The target was the ECF transporter S component from Verrucomicrobiota.

Target sequence: MPTLISLVAAIIAFRFLPHPGNVAPIGAFALIGGFYLGRRYALIVPIVALFLSDLFLNQQAGYAAFHWPRMIDWAAFLLVGMAALAVRGRGWKMKLGTIFVTPFFFFAVSNFGVWLTGINLAGVPYAKTFGGLIECHGAGLPFLRGTMLGDWAFSALFIAVMHLAAASSKTEPAALVRR

Starting binder: MSKKEKYLLLLIKIVIKFAIKYKNEKGKPPFEDGPYQKAPPSGDEFEFVIEFLIEAIEELKKV

Computed backbone of the complex, before any changes:
């Protein structure tokens, strides 16, 4: 219990501290939580942290507390955690593939949500056409690099930490790390 | 507390320590994540990640 509370608090704290846009550990927490820890770490910790922090961040940005594009982002992270749980028993190639794809999946879903329920920089909804969808993803594209780097770098670090934890146990099977 | 949970807390400590260092060195206002950001990305994403990974490796060597 205290560990779960500490992880939630840390994710929230990171979101309130300065960082480059979309460079955040939350996708990696969902992935590593699902691969190695369990559904509480994969689903509950990230979603509670996002929900609580987004209630404040939405209002600071001038949005409603329950803002549709953000709630679609919550669903995207939930799906990431579920995908990580689904590959928990699979080999390392599947886990690396899941990590690789995650920022692109999030980019696609998040910008789809903005196109469907959100507004552009001029304050008007995107046209509900294929052209409007492309325009919305184009507007989001500069932020994809941050999502990629955050998901990949924090996941690499978290895996390294899990490896160190296994090695410090002296007899922890390598299969636990690779399955 | 399990070994995995102990190392996760260490990881969180490293992440937060570096975020505070970044705030102190850059002095920039907080950036919002997501497609509704009012300003373009800061452009230091790669530098941030490299510096973070270097600091994280140094902290892990102490363990």
């Amino acid at each position: 219990m205290p560990t779960l509370i500490s992880l939630v608090a840390a994710i929230i704290a990171f979101r309130f501290l300065p960082h480059p846009g979309n460079v955040a550990p939350i996708g990696a927490f969902a992935l590593i939580g699902g691969f190695y820890l369990g559904r509480r770490y994969a689903l509950i910790v990230p979603i509670v942290a996002l929900f609580l922090s987004d209630l404040f961040l939405n209002q600071q940005a001038g949005y409603a507390a329950f803002h549709w594009p953000r709630m679609i982002d919550w669903a995207a992270f939930l799906l990431v955690g579920m995908a990580a749980l689904a590959v928990r028993g699979r080999g390392w190639k599947m886990k690396l593939g899941t990590i690789f794809v995650t920022p692109f999946f999030f980019f696609a879903v998040s910008n789809f949500g903005v196109w469907l329920t959100g507004i552009n920089l001029a304050g008007v909804p995107y046209a509900k056409t294929f052209g409007g969808l492309i325009e919305c993803h184009g507007a989001g594209l500069p932020f994809l690099r941050g999502t990629m780097l955050g998901d990949w770098a924090f996941s690499a670090l978290f895996i390294a930490v899990m490896h160190l934890a296994a090695a410090s146990s002296k007899t922890e099977p390598a299969a636990l790390v690779r399955r | 507390m399990s070994k995995k949970e102990k190392y996760l807390l260490l990881l969180i400590k490293i992440v937060i320590k570096f975020a505070i260092k970044y705030k102190n060195e850059k002095g920039k206002p907080p950036f919002e994540d997501g497609p509704y950001q009012k300003a373009p990305p800061s452009g230091d994403e790669f530098e941030f990640v490299i510096e973070f990974l270097i600091e994280a490796i140094e902290e892990l060597k102490k363990v």

Every structure here was computed, and every verdict on binding is a prediction drawn from a modelled interface, not a measurement.

Trial 1 made A39I's loop and the binder's second helix the sites of three edits, A39→I + L53→V + A56→I. A39 had grazed target F143, while L53 and A56 lay against target A153 and L157. The predicted effect was negative, so the starting binder remained the parent sequence, the best design so far. No reliable pose emerged to explain the loss.

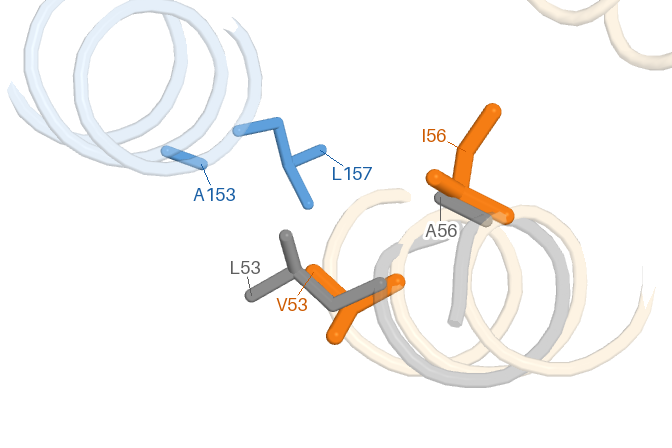
A56→I and L53→V near target A153 and L157, with old side chains gray, new ones orange and target residues blue. Here and below, any dashes link polar atoms that lie close in one sampled model; only those that persist from model to model count as bonds in the text.

Trial 2 tried K23→Y + E32→F. K23, in the first helix, touched target P18, and loop residue E32 had no stable partner. Predicted affinity was about the same, and the parent sequence stayed. Y23 kept the proline contact and F32 reached target L57, so an added hydrophobic contact brought no evident benefit.

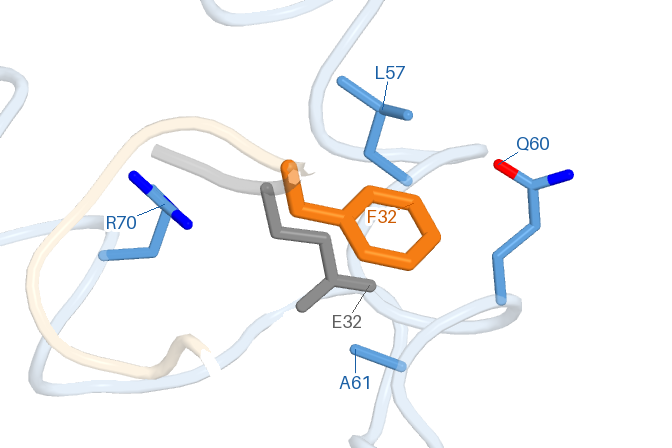
E32→F with target L57, Q60, A61 and R70.

In trial 3, D44→F + F52→N changed second-helix residues that met target P20 and the F154/L157 pair, respectively. The variant was predicted to bind worse and could not be placed with confidence. A small polar amide probably covers that greasy pair poorly, although D44→F may share the blame.

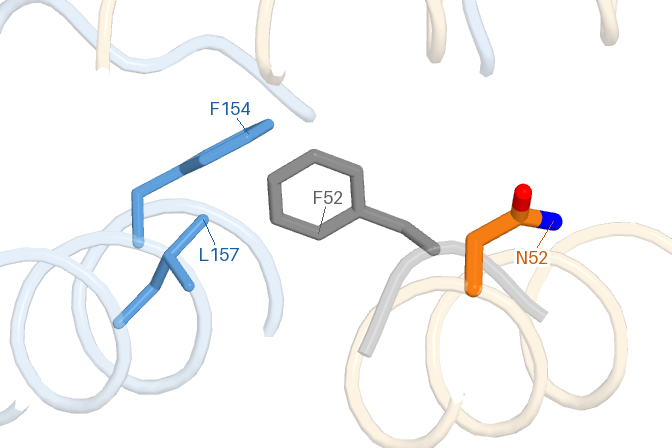
F52→N beside target F154 and L157.

Trial 4 combined L9→R + L11→N + L60→Y. L9 skimmed target S6, L11 sat against target L157, F158 and V161, and L60 met target V161 and L164. The modelled interaction hardly changed, and the edits were dropped. R9 brushed target T3, N11 retained only F158, and Y60 only L164. New contacts elsewhere, including a hydrogen bond from binder Y7 to the target's F158 backbone, may have compensated.

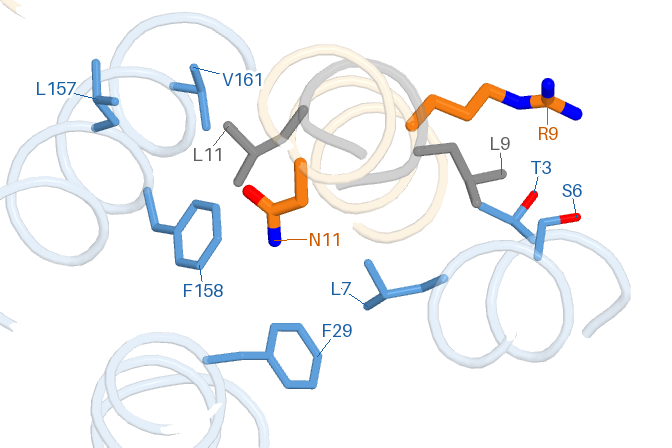
L11→N and L9→R with target T3, S6, L157, F158 and V161.

Trial 5 introduced K3→R + F46→Y. K3, early in the first helix, lightly touched target A165, S168 and S169; F46, in the second, rested on target L149. Predicted affinity was higher, and this became the parent sequence. R3 met target S169 and formed a salt bridge with E172, while Y46 kept L149 and hydrogen-bonded to target R145. Either polar link could have helped.

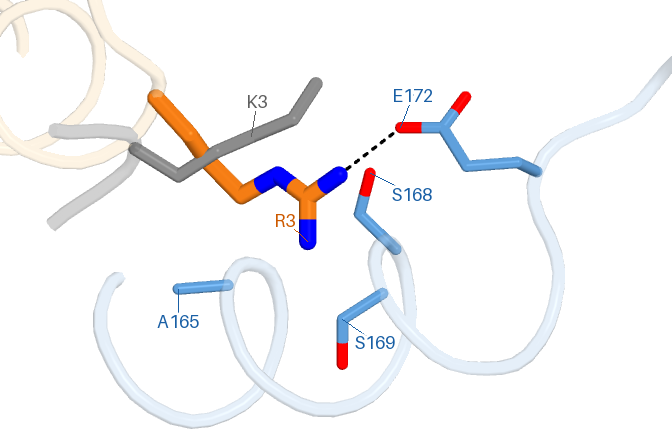
K3→R among target A165, S168, S169 and E172.

Trial 6 made the loop edits F31→Y + Q37→Y. F31 had no lasting contact, and Q37 leaned on target H19. The predicted effect was neutral, leaving the parent sequence in place. Neither tyrosine settled on the target, which may be why they added nothing.

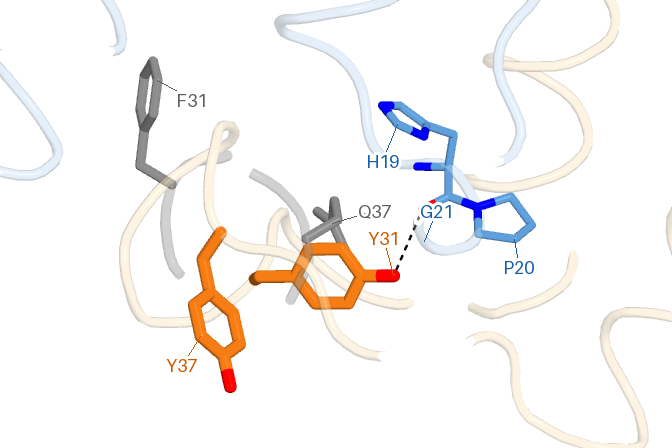
F31→Y and Q37→Y near target H19, P20 and G21, with the old binder overlaid on the new pose.

Trial 7 altered the first helix with Y7→R + I16→M + F18→L. Y7 covered target V161, L164 and A165, I16 touched target A10, and F18 nestled among target F14, P20, V23 and F154. The modelled interaction got weaker. In a shifted pose, R7 lay along target V161, M162, A165 and A166, and M16 added A13, but L18 kept only F154. Losing the ring's broad coverage, or putting a charge on a nonpolar surface, could explain the decline.

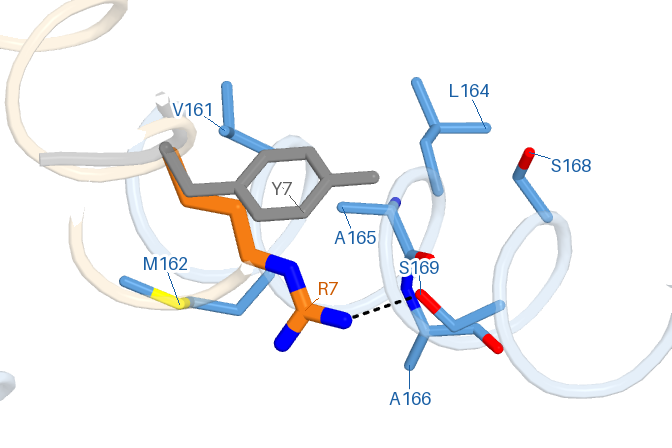
Y7→R with target V161, M162, L164, A165 and A166.

Trial 8 tested P29→L + Y46→L. Loop residue P29 had no regular partner, whereas Y46 contacted target L149 and hydrogen-bonded to R145. The variant was predicted to bind better and became the parent sequence. L29 grazed target P18, L46 kept both neighbours without the hydrogen bond, and binder V49 gained target V23. That bond was apparently dispensable, perhaps because leucine suits the hydrocarbon stem of arginine.

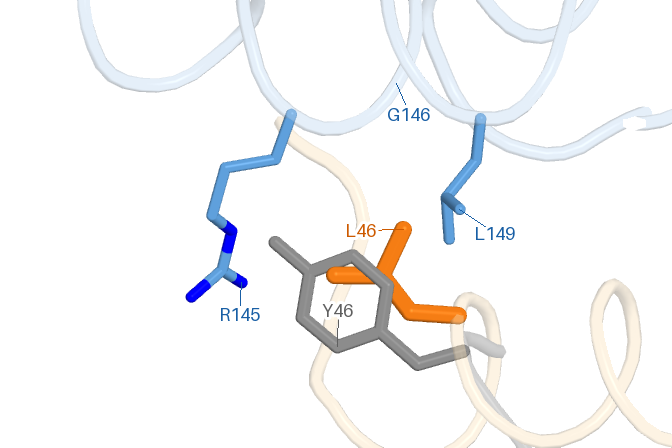
Y46→L beside target R145, G146 and L149.

In trial 9, Y22→R + E45→K replaced a tyrosine lying along target loop residues P18, H19 and P20 and a glutamate touching P20. Predicted affinity was far lower, and no dependable pose was found. Losing the aromatic face may have hurt, as may charge reversal near target R145, which had paired with E45 in the starting complex.

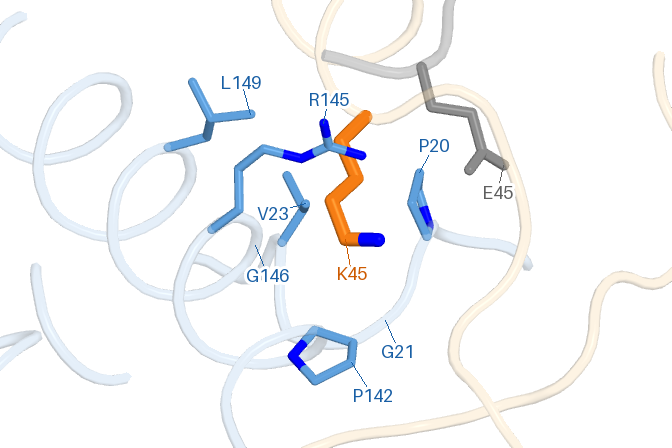
E45→K with target P20, V23 and R145.

Trial 10 paired Y22→W + P41→K. Y22 lay on that same target loop, while P41 touched target G21 and hydrogen-bonded through its backbone to R145. The predicted effect was negative. W22 preserved the tyrosine's contacts, but K41 lost hold of the target, making removal of the rigid loop proline the likelier cause.

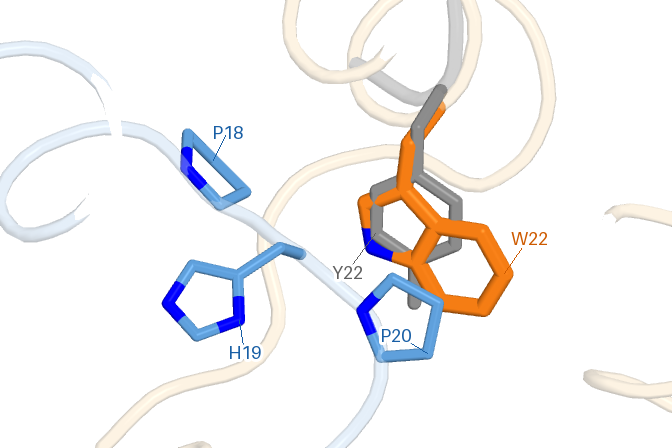
Y22→W against target P18, H19 and P20.

Trial 11 made L11→I + Y36→F. L11 sat among target F29, F158, V161 and M162; Y36, in the loop, met target L57, A61 and R70 and hydrogen-bonded to N58. Predicted affinity stayed roughly level, and neither edit was kept. I11 lost only M162, and F36 moved to target V114, suggesting that the loop had alternative resting places.

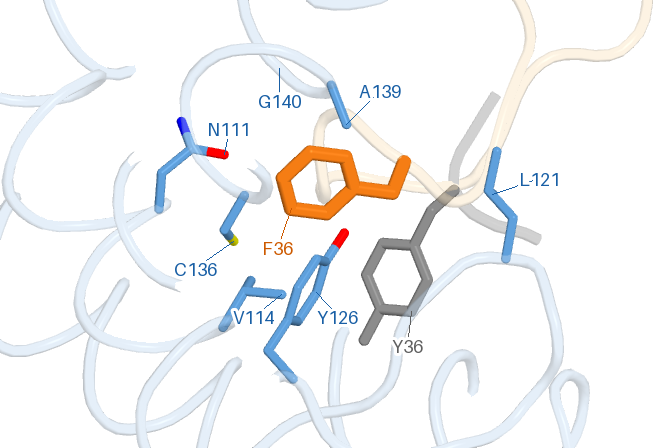
Y36→F near target N111, V114 and L121, with the old binder overlaid on the new pose.

Trial 12 used Y36→F + A39→S, replacing the same tyrosine and an alanine that skimmed target G21 and F143. The variant was predicted to bind about as well as the parent sequence, which was retained. F36 now touched target Q60, and S39 stayed peripheral. The tyrosine's hydroxyl again seemed unnecessary.

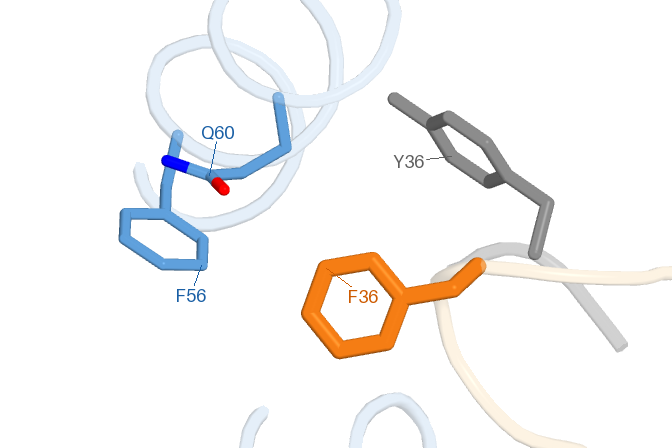
Y36→F near target F56 and Q60, with the old binder overlaid on the new pose.

Trial 13 brought P41→V + L46→M + V49→Y. P41 engaged target G21 and R145, L46 target R145 and L149, and V49 target V23 and L149. The modelled interaction got much weaker, with no trustworthy pose. Tyrosine may have been too bulky for the valine's space, and losing the proline may again have mattered.

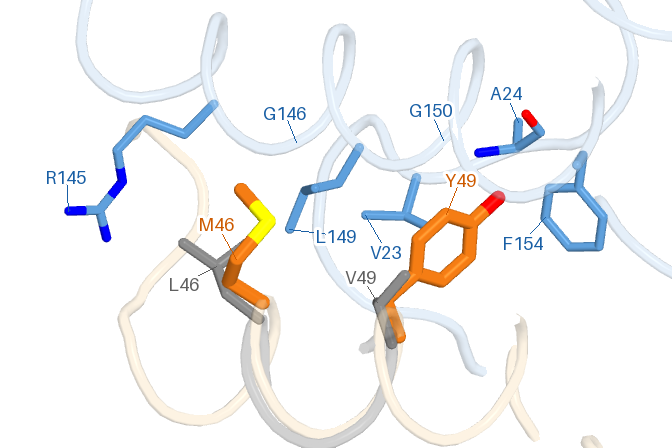
V49→Y and L46→M near target V23, R145 and L149, with the variant overlaid on the earlier pose.

Trial 14 applied M1→T + L8→A. M1 had no steady partner, while L8 reached target T3, L37 and Y41. This design was predicted to bind worse. T1 remained free, A8 touched only target L7, and binder K4 lost target Y41. Alanine was probably too short to fill the leucine's place.

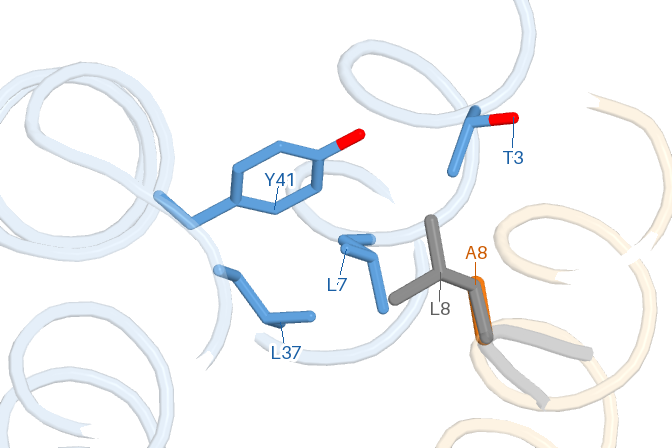
L8→A with target T3, L7, L37 and Y41.

In trial 15, V15→T + Q37→G changed a first-helix valine surrounded by target F14, P25, F29 and F158, and a glutamine by now unengaged. Predicted affinity barely moved, so the parent sequence stood. T15 kept F14 and F29, and G37 brushed target G21 and N22. Threonine's valine-like shape may have made its hydroxyl tolerable.

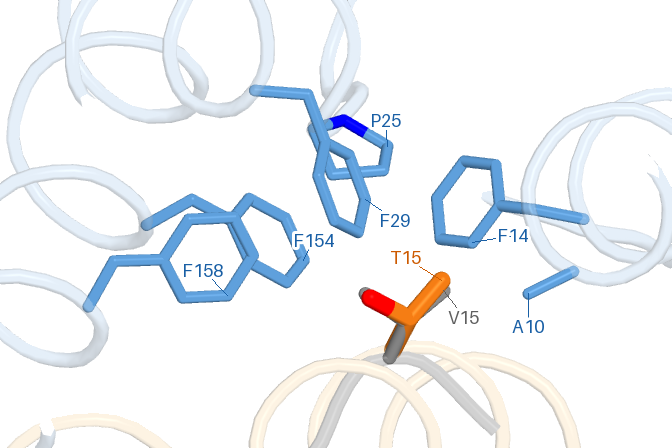
V15→T among target F14, P25, F29 and F158.

Trial 16 tried V15→S + L53→V, editing that valine and a leucine resting on target A153 and L157. Predicted affinity was lower. S15 held only target P25, and V53 only A153. Both smaller side chains likely left hydrophobic surface uncovered, though their effects could not be separated.

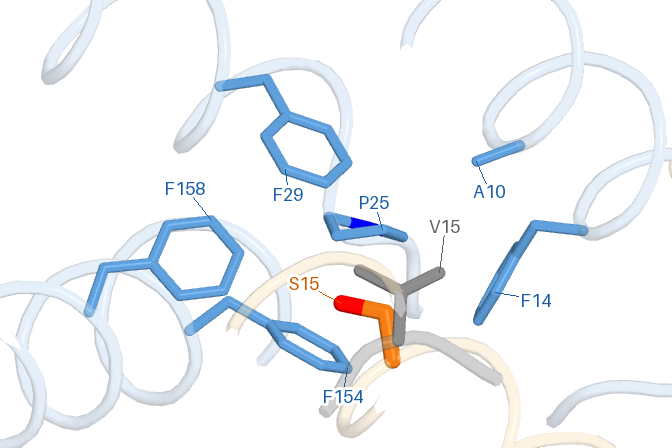
V15→S among target F14, P25, F29 and F158.

Trial 17 combined M1→L + S42→Y + L53→Q. M1 was unengaged, S42 grazed target R145, and L53 covered target A153 and L157. The predicted effect was strongly negative. The pose shifted, with L1 skimming target T3, Y42 finding no stable partner, and Q53 trading its packing for a hydrogen bond to the A153 backbone. A polar amide was plausibly a poor match for this nonpolar patch.

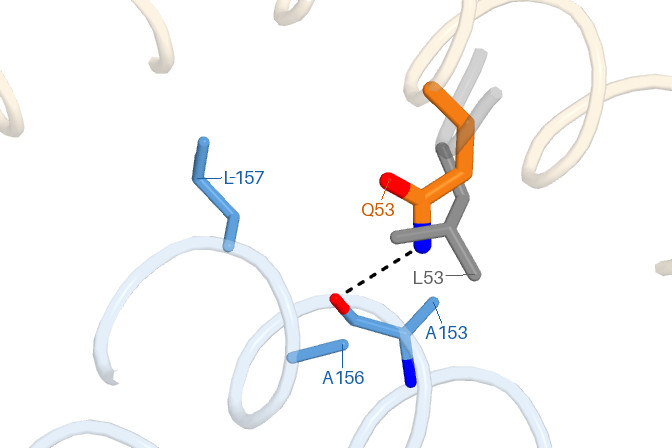
L53→Q beside target A153, A156 and L157.

Trial 18 made V15→M + Y36→F + Q37→K. V15 contacted target F14, P25, F29 and F158, Y36 met target L57, N58, A61 and R70, and Q37 had no partner. The modelled interaction got stronger, and the edits were carried forward. M15 touched target I11, P25 and F158, F36 lay on target F56, L57 and Q60, and K37 stayed free. Methionine's flexible reach may have helped, since Y36→F had appeared in neutral trials, but no edit was isolated, and binder I20, D33 and P35 also gained contacts.

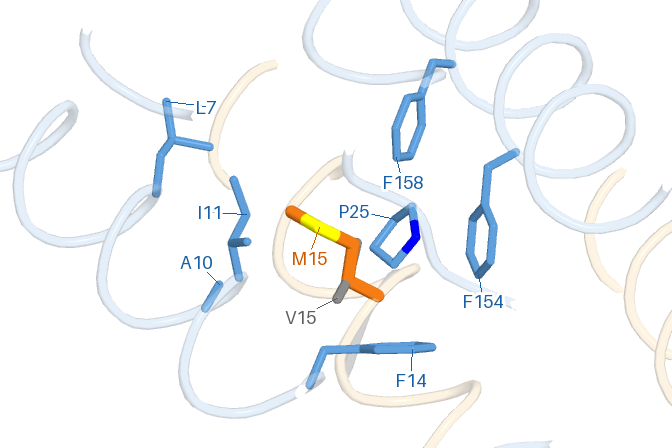
V15→M with target I11, F14, P25 and F158.

That design was the best overall and was predicted to bind far better than the start. It carried K3→R + V15→M + P29→L + Y36→F + Q37→K + F46→L.

Final binder: MSRKEKYLLLLIKIMIKFAIKYKNEKGKLPFEDGPFKKAPPSGDELEFVIEFLIEAIEELKKV

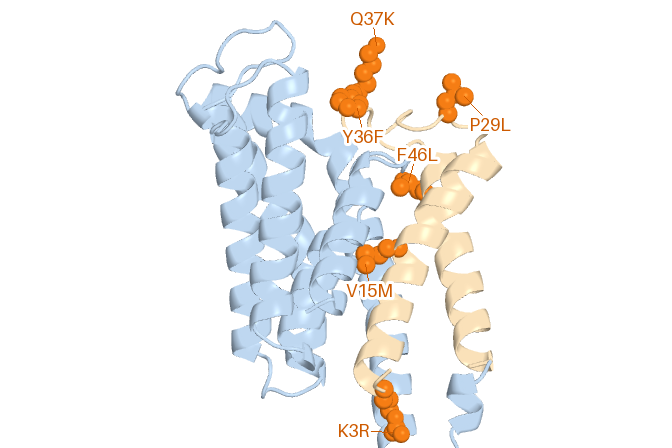
The final complex, with the target pale blue, the binder pale orange and side chains that differ from the start as orange spheres.

Overall, the predictions favored a broad hydrophobic face across both binder helices. On the first, that meant leucine at 8 against target L37 and Y41, methionine at 15 near target P25 and F158, and aromatic rings at 18 and 22 around target P20; position 11 was more forgiving. On the second, nonpolar L46, V49, F52 and L53 followed target L149, A153 and L157. The favored design also had arginine at 3 beside target S168 and S169, a loop ring at 36, and proline at 41 by target R145. Although edits always came in groups, the predictions argued against shrinking binder positions 8, 15, 18 or 53, placing polar residues at 52 or 53, enlarging 49, replacing P41, or putting positive charge at 7, 22 or 45.